# Reading a nanobody's interface with a bacterial enzyme

The starting design is a nanobody modelled against a putative bacterial aminoglycoside nucleotidyltransferase. Its CDR3 loop lies across a surface rich in aromatic residues, while CDR1 and CDR2 meet a neighbouring target loop.

Target sequence: MITEKDAIDLIMLAEELEINVFIDGGWGVDALLGEQTREHQDIDLFVEERQAVRFIHALHQQGFKERTETYSTPQHIVFTDADGRTVDLHLFTYTSERKIVFEGAIYPADTFNGEGCIGRKKVSCIPPQVQVAFHTGYVFDENDIKDVLALCYHFHIPIPEEYKPYAK

Starting nanobody: QGQLVESGGGLVQPGGSLRLSCADAGSISSHLPLAWYRQAPGKERELVARILADGSAKYADFVKGRFTISRDNAKSTLYLQMNSLKPEDTAMYYCARPKGQLKSYYLYWGQGTRVTVSA

A model of the two together, with the target as the first chain:
């Protein structure tokens, strides 16, 4: 479980070290909405590879340790601590044109240009339209439904066809 | 809803070859990394091979050059060419993909295809 306080503490840890973090997943959605809409089991963070060693060291100093999962890679690392708090860390690079490279795919330079808040803490995240677009083309669960519909209603984004049966 | 469907498994003698295929009932996005995993009886699922969106491949150490992962984006199909098969390769083989773009979890699994390597 990652609470609002836990999320803020992790973001402040990165900020104090001048490490840029970008929030994805459920906390990224709630940050865009400006309020916590549901419980979150983990926090999904993107960090540039060149800053990763420093951020991982900081996580170790906070009591987090790597946990190997079936999907773990050198660029996708899960960290847990003694309290069961979970950080899902994703490592990316930039092209010379400042586009984002993750797992061999190239994404637009503005993929991490979302701005949101967790409590009073301003954070960088994936913007609403990108979040909605990236929640399509797969079998989704109840959290996906909540997150996508909340973003569509709040930001006036057209609801994707796959999500229309769940709209009110 | 997308559903991954593996095929191409079967019974083969040691040293033989099989080619596994994985199709998505929806479309496999060219931006997604794709993977093959396997699970032998009584063991955890383990990574066999991974192919990134740019076509680069990563292999588990036990593959030792015997398997080749590939993808055909026009046909929305992932392949695993398995050569020089050994009895220890006997397992259920699953393809996997993340939920969506920038969703790095391999949350979708097919039902698997059985590979049996026996003398």
């Amino acid at each position: 479980m990652i609470t609002e306080k836990d999320a803020i503490d992790l973001i402040m840890l990165a900020e104090e070290l001048e490490i840029n973090v970008f929030i994805d997943g459920g906390w990224g959605v709630d940050a865009l909405l400006g309020e916590q809409t549901r419980e979150h089991q983990d926090i999904d963070l993107f960090v540039e590879e060149r800053q990763a060693v420093r951020f991982i060291h900081a996580l170790h100093q906070q009591g987090f340790k790597e946990r190997t999962e079936t999907y773990s890679t050198p660029q996708h690392i899960v960290f847990t601590d003694a309290d069961g708090r979970t950080v899902d860390l994703h490592l990316f690079t930039y092209t010379s044109e400042r586009k984002i490279v993750f797992e061999g795919a190239i994404y637009p330079a503005d993929t991490f240009n979302g701005e949101g808040c967790i409590g009073r803490k301003k954070v960088s995240c994936i913007p609403p339209q990108v979040q909605v677009a990236f929640h399509t083309g797969y079998v989704f669960d109840e959290n996906d439904i909540k997150d996508v519909l909340a973003l569509c209603y709040h930001f006036h984004i057209p609801i994707p066809e796959e999500y229309k049966p769940y709209a009110k | 809803q997308g559903q991954l469907v593996e095929s191409g498994g079967g019974l083969v003698q040691p040293g033989g070859s099989l080619r596994l295929s994985c199709a998505d009932a929806g479309s496999i996005s060219s931006h997604l990394p794709l993977a093959w995993y396997r699970q032998a009886p009584g063991k955890e699922r383990e990574l066999v091979a991974r192919i990134l969106a740019d076509g680069s491949a990563k292999y588990a150490d036990f593959v030792k050059g015997r398997f080749t992962i590939s993808r055909d984006n026009a046909k929305s199909t992932l392949y695993l060419q398995m050569n020089s098969l050994k009895p220890e390769d006997t397992a259920m083989y699953y393809c996997a993909r993340p939920k969506g773009q920038l969703k790095s979890y391999y949350l979708y699994w097919g039902q698997g295809t059985r590979v049996t390597v026996s003398a």

Numbering runs sequentially along each chain rather than by an antibody scheme. Every mutation is in the binder, and each round is compared with the working design, the best variant so far. All structures and mutation effects here come from computational prediction, not measurement.

## 1. Positions 101 and 105

This round changes Q to Y at position 101 and Y to M at position 105, both in CDR3. The glutamine touches target Y107 and F134, and the original tyrosine touches target Y71, H76 and D88. Does predicted binding go up, go down or stay flat?

Down. The variant cannot be placed reliably on the target, and neither mutation can be blamed alone. The starting design stays.

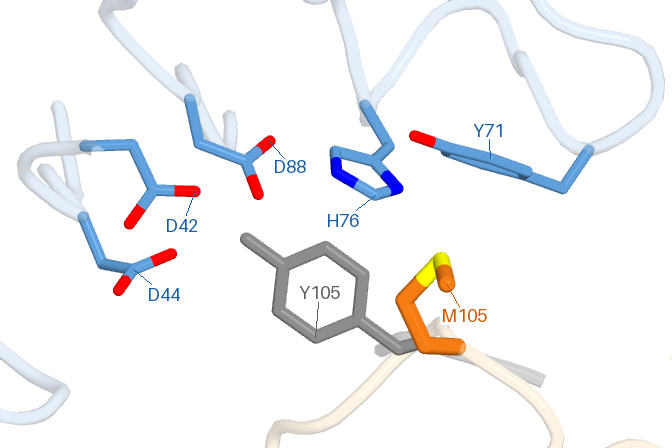
Y to M at position 105, with the old side chain gray, the new one orange and target residues, including Y71, H76 and D88, blue. These views use one predicted model apiece and draw its polar contacts as dashes; only those that persist from model to model count as bonds in the text.

## 2. Positions 97 and 105

Next come R to M at position 97 and Y to S at position 105. The CDR3 arginine rests against target Y138, and the tyrosine against target Y71, H76 and D88. Is the nanobody predicted to bind better?

Yes, better, and both mutations enter the working design. Binder M97 has no lasting target contact, while S105 hydrogen-bonds to target D88. A small hydroxyl side chain may suit that carboxylate better than a bulky ring, though either mutation could supply the gain.

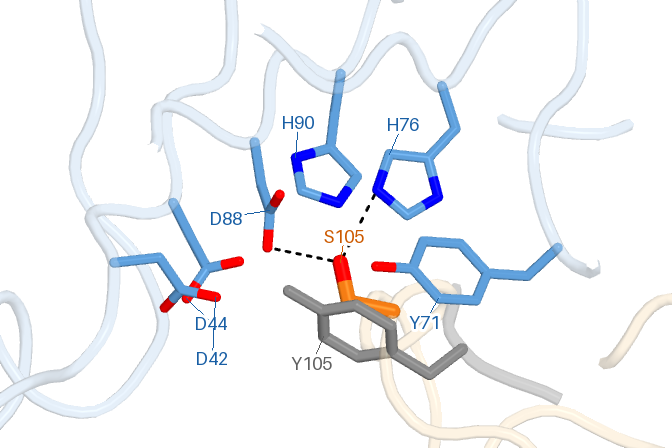
Y to S at position 105, near target Y71, H76, D88 and H90.

## 3. Positions 29 and 50

The mutations are S to I at position 29 in CDR1 and R to N at position 50 in CDR2. The serine has no regular target partner, while the arginine touches target T73 and forms a salt bridge with target E103. Does the modelled variant hold on more tightly?

Seemingly not; its grip loosens sharply, and the pair is dropped. No trustworthy arrangement emerges. Short, neutral asparagine cannot keep the salt bridge, a plausible cost, but the isoleucine may also contribute.

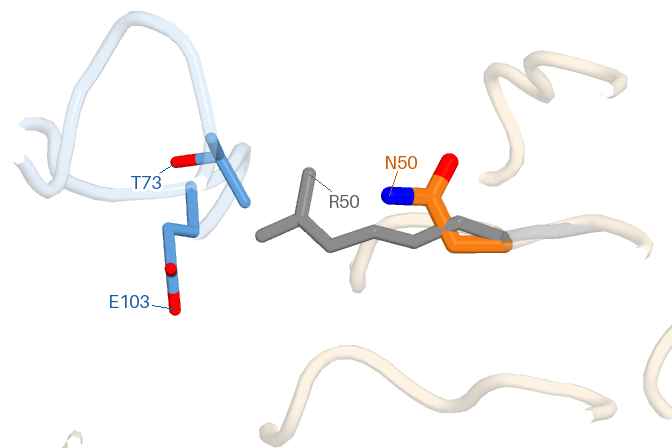
R to N at position 50, overlaid on the earlier pose beside target T73 and E103.

## 4. Positions 54 and 97

Now take D to N at position 54 and M to I at position 97. The CDR2 aspartate touches target G104 and shares a backbone hydrogen bond with it; the methionine has no consistent contact. Is predicted binding up, down or flat?

Far down, with the binder's placement uncertain, so neither is kept. The contacts do not explain this, since asparagine could make the same backbone bond.

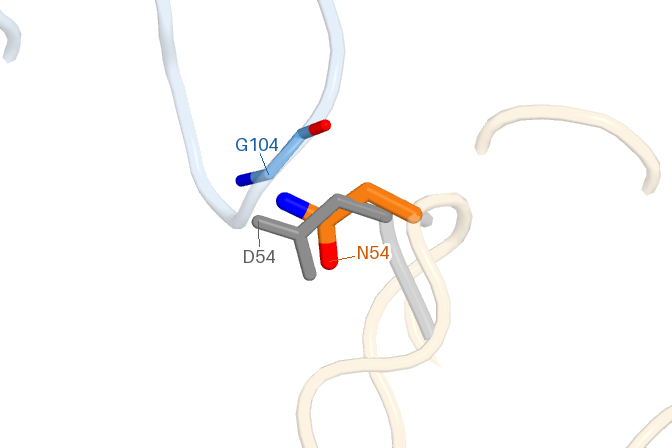
D to N at position 54, overlaid on the earlier pose beside target G104.

## 5. Position 31

The single mutation is H to Y at position 31. In the working design, this CDR1 histidine lies against target A105 and Y107. Is binding expected to be better?

No, much worse, and histidine stays. The prediction settles on no dependable complex. The larger ring may be awkward beside this target strand in the present design, though that need not hold in every sequence context.

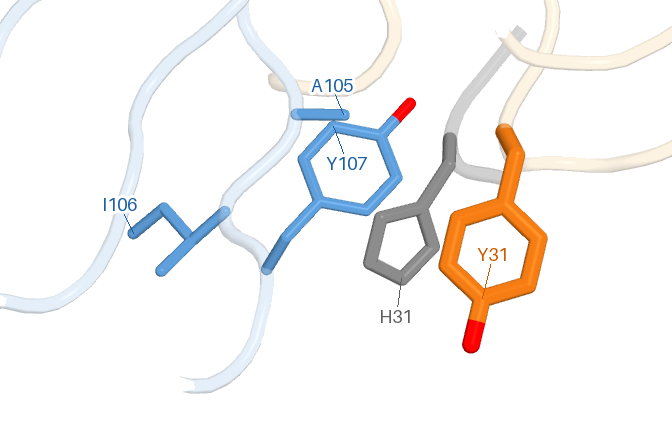
H to Y at position 31, beside target A105, I106 and Y107.

## 6. Position 108

Consider Y to W at position 108, where the CDR3 tyrosine leans on target V139. Does the predicted grip tighten?

Seemingly not; it loosens, and the mutation is set aside. The new contacts are uncertain, but tryptophan's double ring may be too bulky beside this target loop.

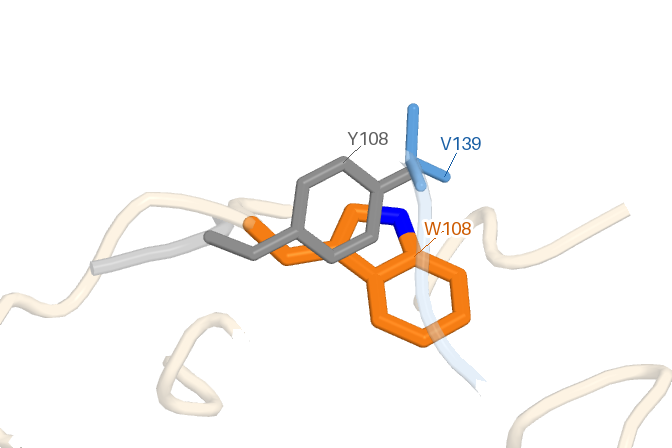
Y to W at position 108, beside target V139.

## 7. Position 29

This round makes S to L at position 29, replacing a serine with no persistent target contact. Does the nanobody bind better in the prediction?

No, worse, so serine remains. The variant has no reliable placement, and the contacts offer no explanation. Both variants with a larger hydrophobic residue here fall back, so the loss in round 3 cannot be assigned to position 50 alone.

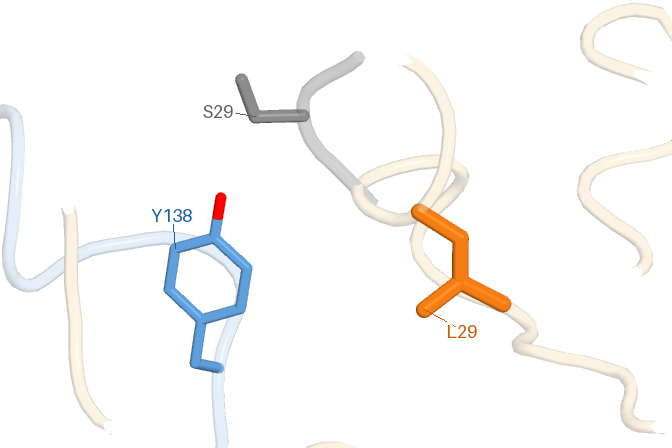
S to L at position 29, overlaid on the earlier pose with target Y138.

## 8. Positions 102 and 105

The pair is L to D at position 102 and S to R at position 105. The leucine nestles among target F46, F102, Y107 and F134, and the serine hydrogen-bonds to target D88. Does computed binding rise, fall or stay level?

It falls steeply, leaving no credible binding geometry, and both are discarded. Burying a carboxylate among aromatic rings is probably costly, because it gives up water without gaining a countercharge. Arginine could in principle pair with target D88, but may be too long for the space.

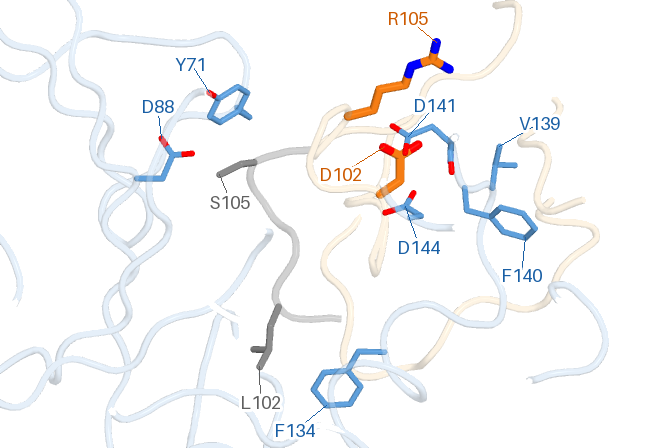
L to D at position 102 and S to R at position 105, overlaid on the earlier pose with target residues including Y71, D88 and F134.

## 9. Positions 53 and 106

Here the mutations are A to L at position 53 and Y to H at position 106. The CDR2 alanine touches target G104 and A105, and its backbone bonds to that of target E103. The CDR3 tyrosine has no stable target partner. Is predicted binding better?

No, far worse, and neither carries forward. The complex is too uncertain to inspect. Backbone pairing needs a close approach that leucine might obstruct, although the histidine could also disturb CDR3.

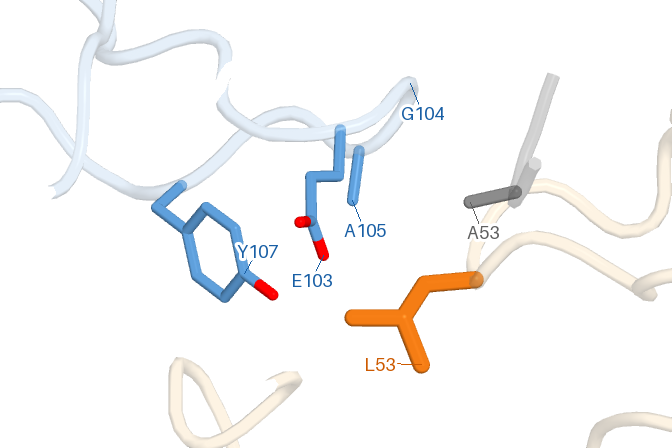
A to L at position 53, near target E103, G104, A105 and Y107.

## 10. Positions 31 and 105

This variant combines H to V at position 31 with S to F at position 105. The histidine contacts target A105 and Y107, and the serine bonds to target D88. Does the modelled binder hold on more firmly?

Seemingly not; its hold weakens greatly, and the working design stands. No clear placement results. Phenylalanine lacks serine's hydroxyl and may crowd a polar spot, while valine may reach the target strand less well. Their effects cannot be separated.

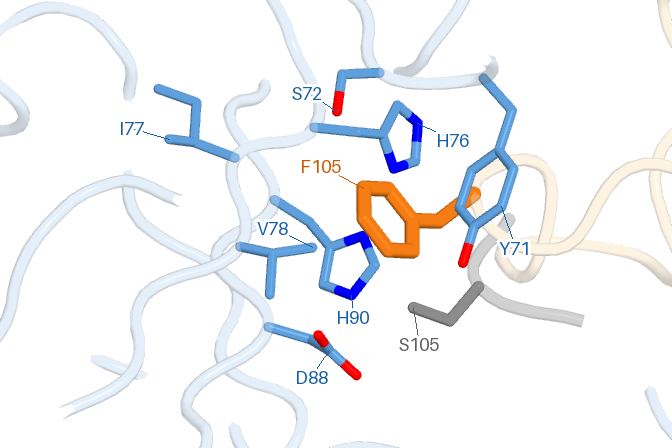
S to F at position 105, near target Y71, H76, D88 and H90.

## 11. Position 102

Now comes L to F at position 102. The leucine is surrounded by target F46, F102, Y107 and F134. Is predicted binding up, down or flat?

Far up, and the mutation joins the working design. The new phenylalanine keeps those neighbours and also reaches target T111. A broad, nonpolar ring probably fills this aromatic pocket more fully than leucine does.

Nearby, binder Q101 gains a hydrogen bond to target Y107, and binder K103 trades its salt bridge with target D24 for contact with target H135 and Y138. Binder K99 loses its bridge to target D141, and binder Y108 stops leaning on target V139. The improved fit appears to outweigh these losses.

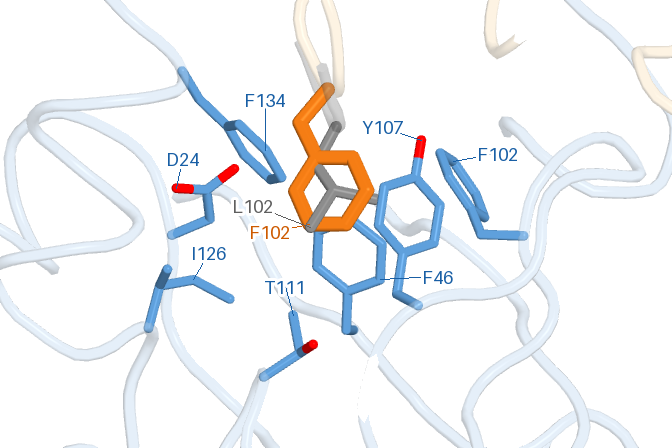
L to F at position 102, among target F46, F102, Y107, T111, I126 and F134.

## 12. Positions 58 and 108

The mutations are K to E at position 58 and Y to V at position 108. The CDR2 lysine has no sustained target contact, while the tyrosine hydrogen-bonds to the backbone of target V139. Is the nanobody expected to bind better?

Yes, better, and both are kept. Binder E58 touches target P74, binder R50 gains a hydrogen bond to target Q75, and the valine makes no lasting contact. Glutamate may help orient the arginine, but the pairing leaves the credit unresolved.

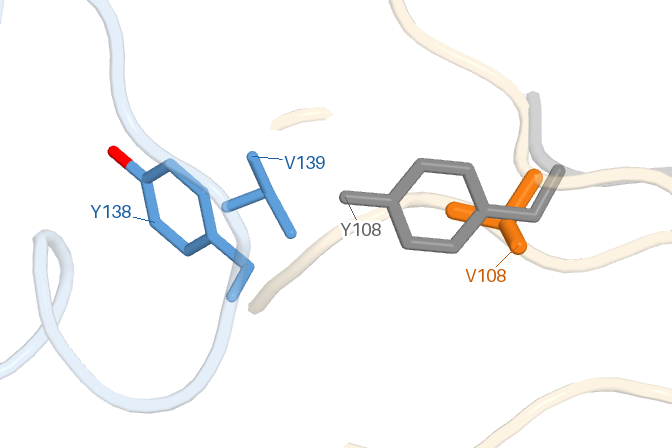
Y to V at position 108, with target Y138 and V139.

## 13. Position 31

The mutation H to Y at position 31 returns on the updated working design, where histidine still meets target A105 and Y107. Does the predicted grip tighten?

Seemingly not; it stays similar, and histidine is retained. Tyrosine touches target A105 but no longer Y107. The same mutation is very costly in round 5, so the intervening changes may anchor the binder well enough to tolerate it.

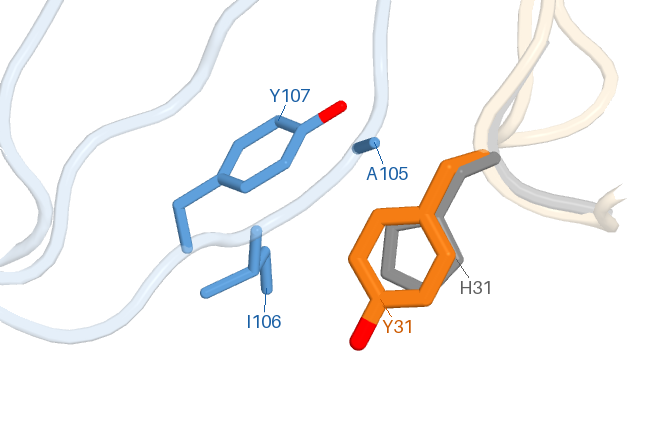
H to Y at position 31, with target A105, I106 and Y107.

## 14. Position 50

Take R to K at position 50. The arginine touches target T73, hydrogen-bonds to target Q75 and forms a salt bridge with target E103. Does computed binding go up, go down or hold flat?

Down, so arginine stays. Lysine keeps only the contact with target T73. Positive charge alone seems insufficient: arginine's branched tip can donate hydrogen bonds in several directions, which probably lets it link the two target loops.

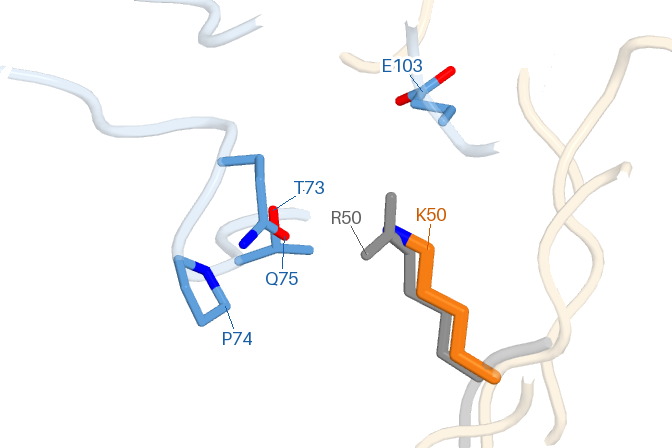
R to K at position 50, near target T73, P74, Q75 and E103.

## 15. Positions 50 and 52

This round pairs R to Y at position 50 with L to N at position 52. The arginine engages target T73, Q75 and E103, and the leucine also rests on target E103. Is predicted binding better?

No, far worse, and both are dropped. The binder's position is unresolved. Tyrosine cannot form the salt bridge and asparagine offers less nonpolar surface, so either could weaken the hold on target E103.

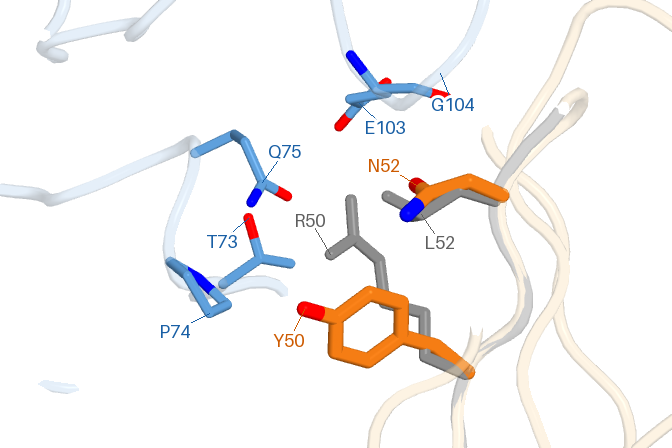
R to Y at position 50 and L to N at position 52, overlaid on the earlier pose near target T73, Q75 and E103.

## 16. Positions 33 and 58

The mutations are P to N at position 33 and E to L at position 58. The CDR1 proline touches target E103, and the glutamate touches target P74. Does the modelled variant hold on more tightly?

Seemingly not; its grip loosens, and neither is kept. Asparagine hydrogen-bonds to target E103, and leucine still meets target P74. However, binder R50 loses its links to target Q75 and E103, and binder Q101 loses its bond to target Y107. Asparagine may compete with the arginine, or removing glutamate may leave the arginine poorly oriented.

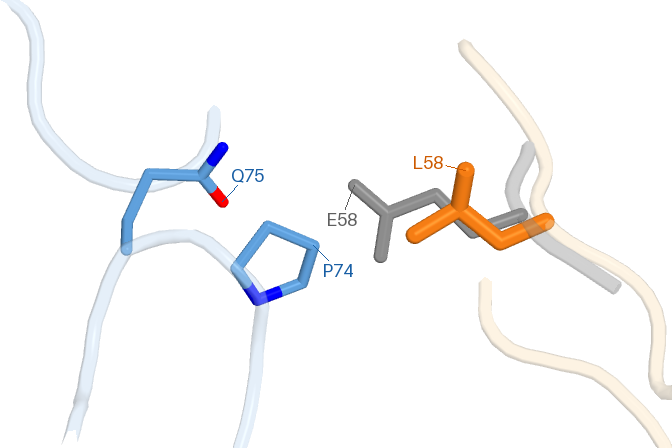
E to L at position 58, beside target P74 and Q75.

## What this target wants from a binder

The best design is the one from round 12, predicted to bind far better than the start and modelled with a confident interface. It differs from the start by carrying E58, M97, F102, S105 and V108.

Final nanobody: QGQLVESGGGLVQPGGSLRLSCADAGSISSHLPLAWYRQAPGKERELVARILADGSAEYADFVKGRFTISRDNAKSTLYLQMNSLKPEDTAMYYCAMPKGQFKSSYLVWGQGTRVTVSA

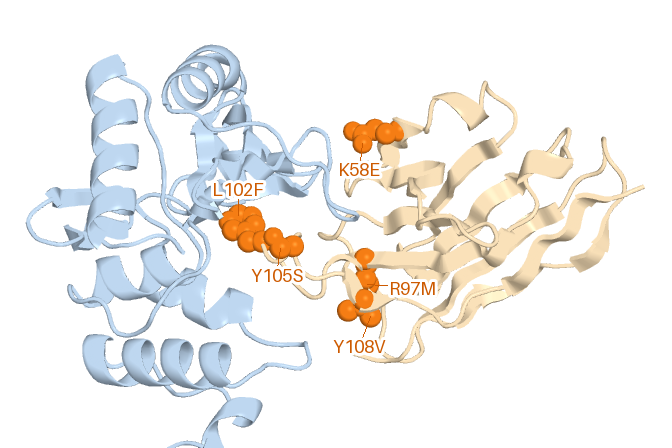
The final complex, with the target pale blue, the binder pale orange and side chains that differ from the start as orange spheres.

The predictions most clearly favor phenylalanine at binder position 102, in the pocket lined by target F46, F102, Y107, T111, I126 and F134, and arginine at position 50, spanning target Q75 and E103. Single mutations support both choices. Around the pocket, binder Q101 bonds to target Y107, binder K103 to the backbone of target F134, and binder K99 pairs with target D144.

With less certainty, since the evidence comes from paired mutations, they favor keeping binder P33, L52, A53 and D54 against the target's E103 and G104 loop, and glutamate at position 58 beside target P74. They also lean toward a small polar residue at position 105, although in the final model this serine touches target Y71 rather than bonding to D88. Histidine serves at position 31, where tyrosine adds nothing at best, and position 108 does not need an aromatic ring.

The predictions disfavor lysine at position 50, leucine at 29 and tryptophan at 108, and more tentatively a negative charge at 102 or bulk at 53 and 105. Overall, they favor a binder that fills the aromatic pocket while preserving the close backbone pairing and polar links beside it.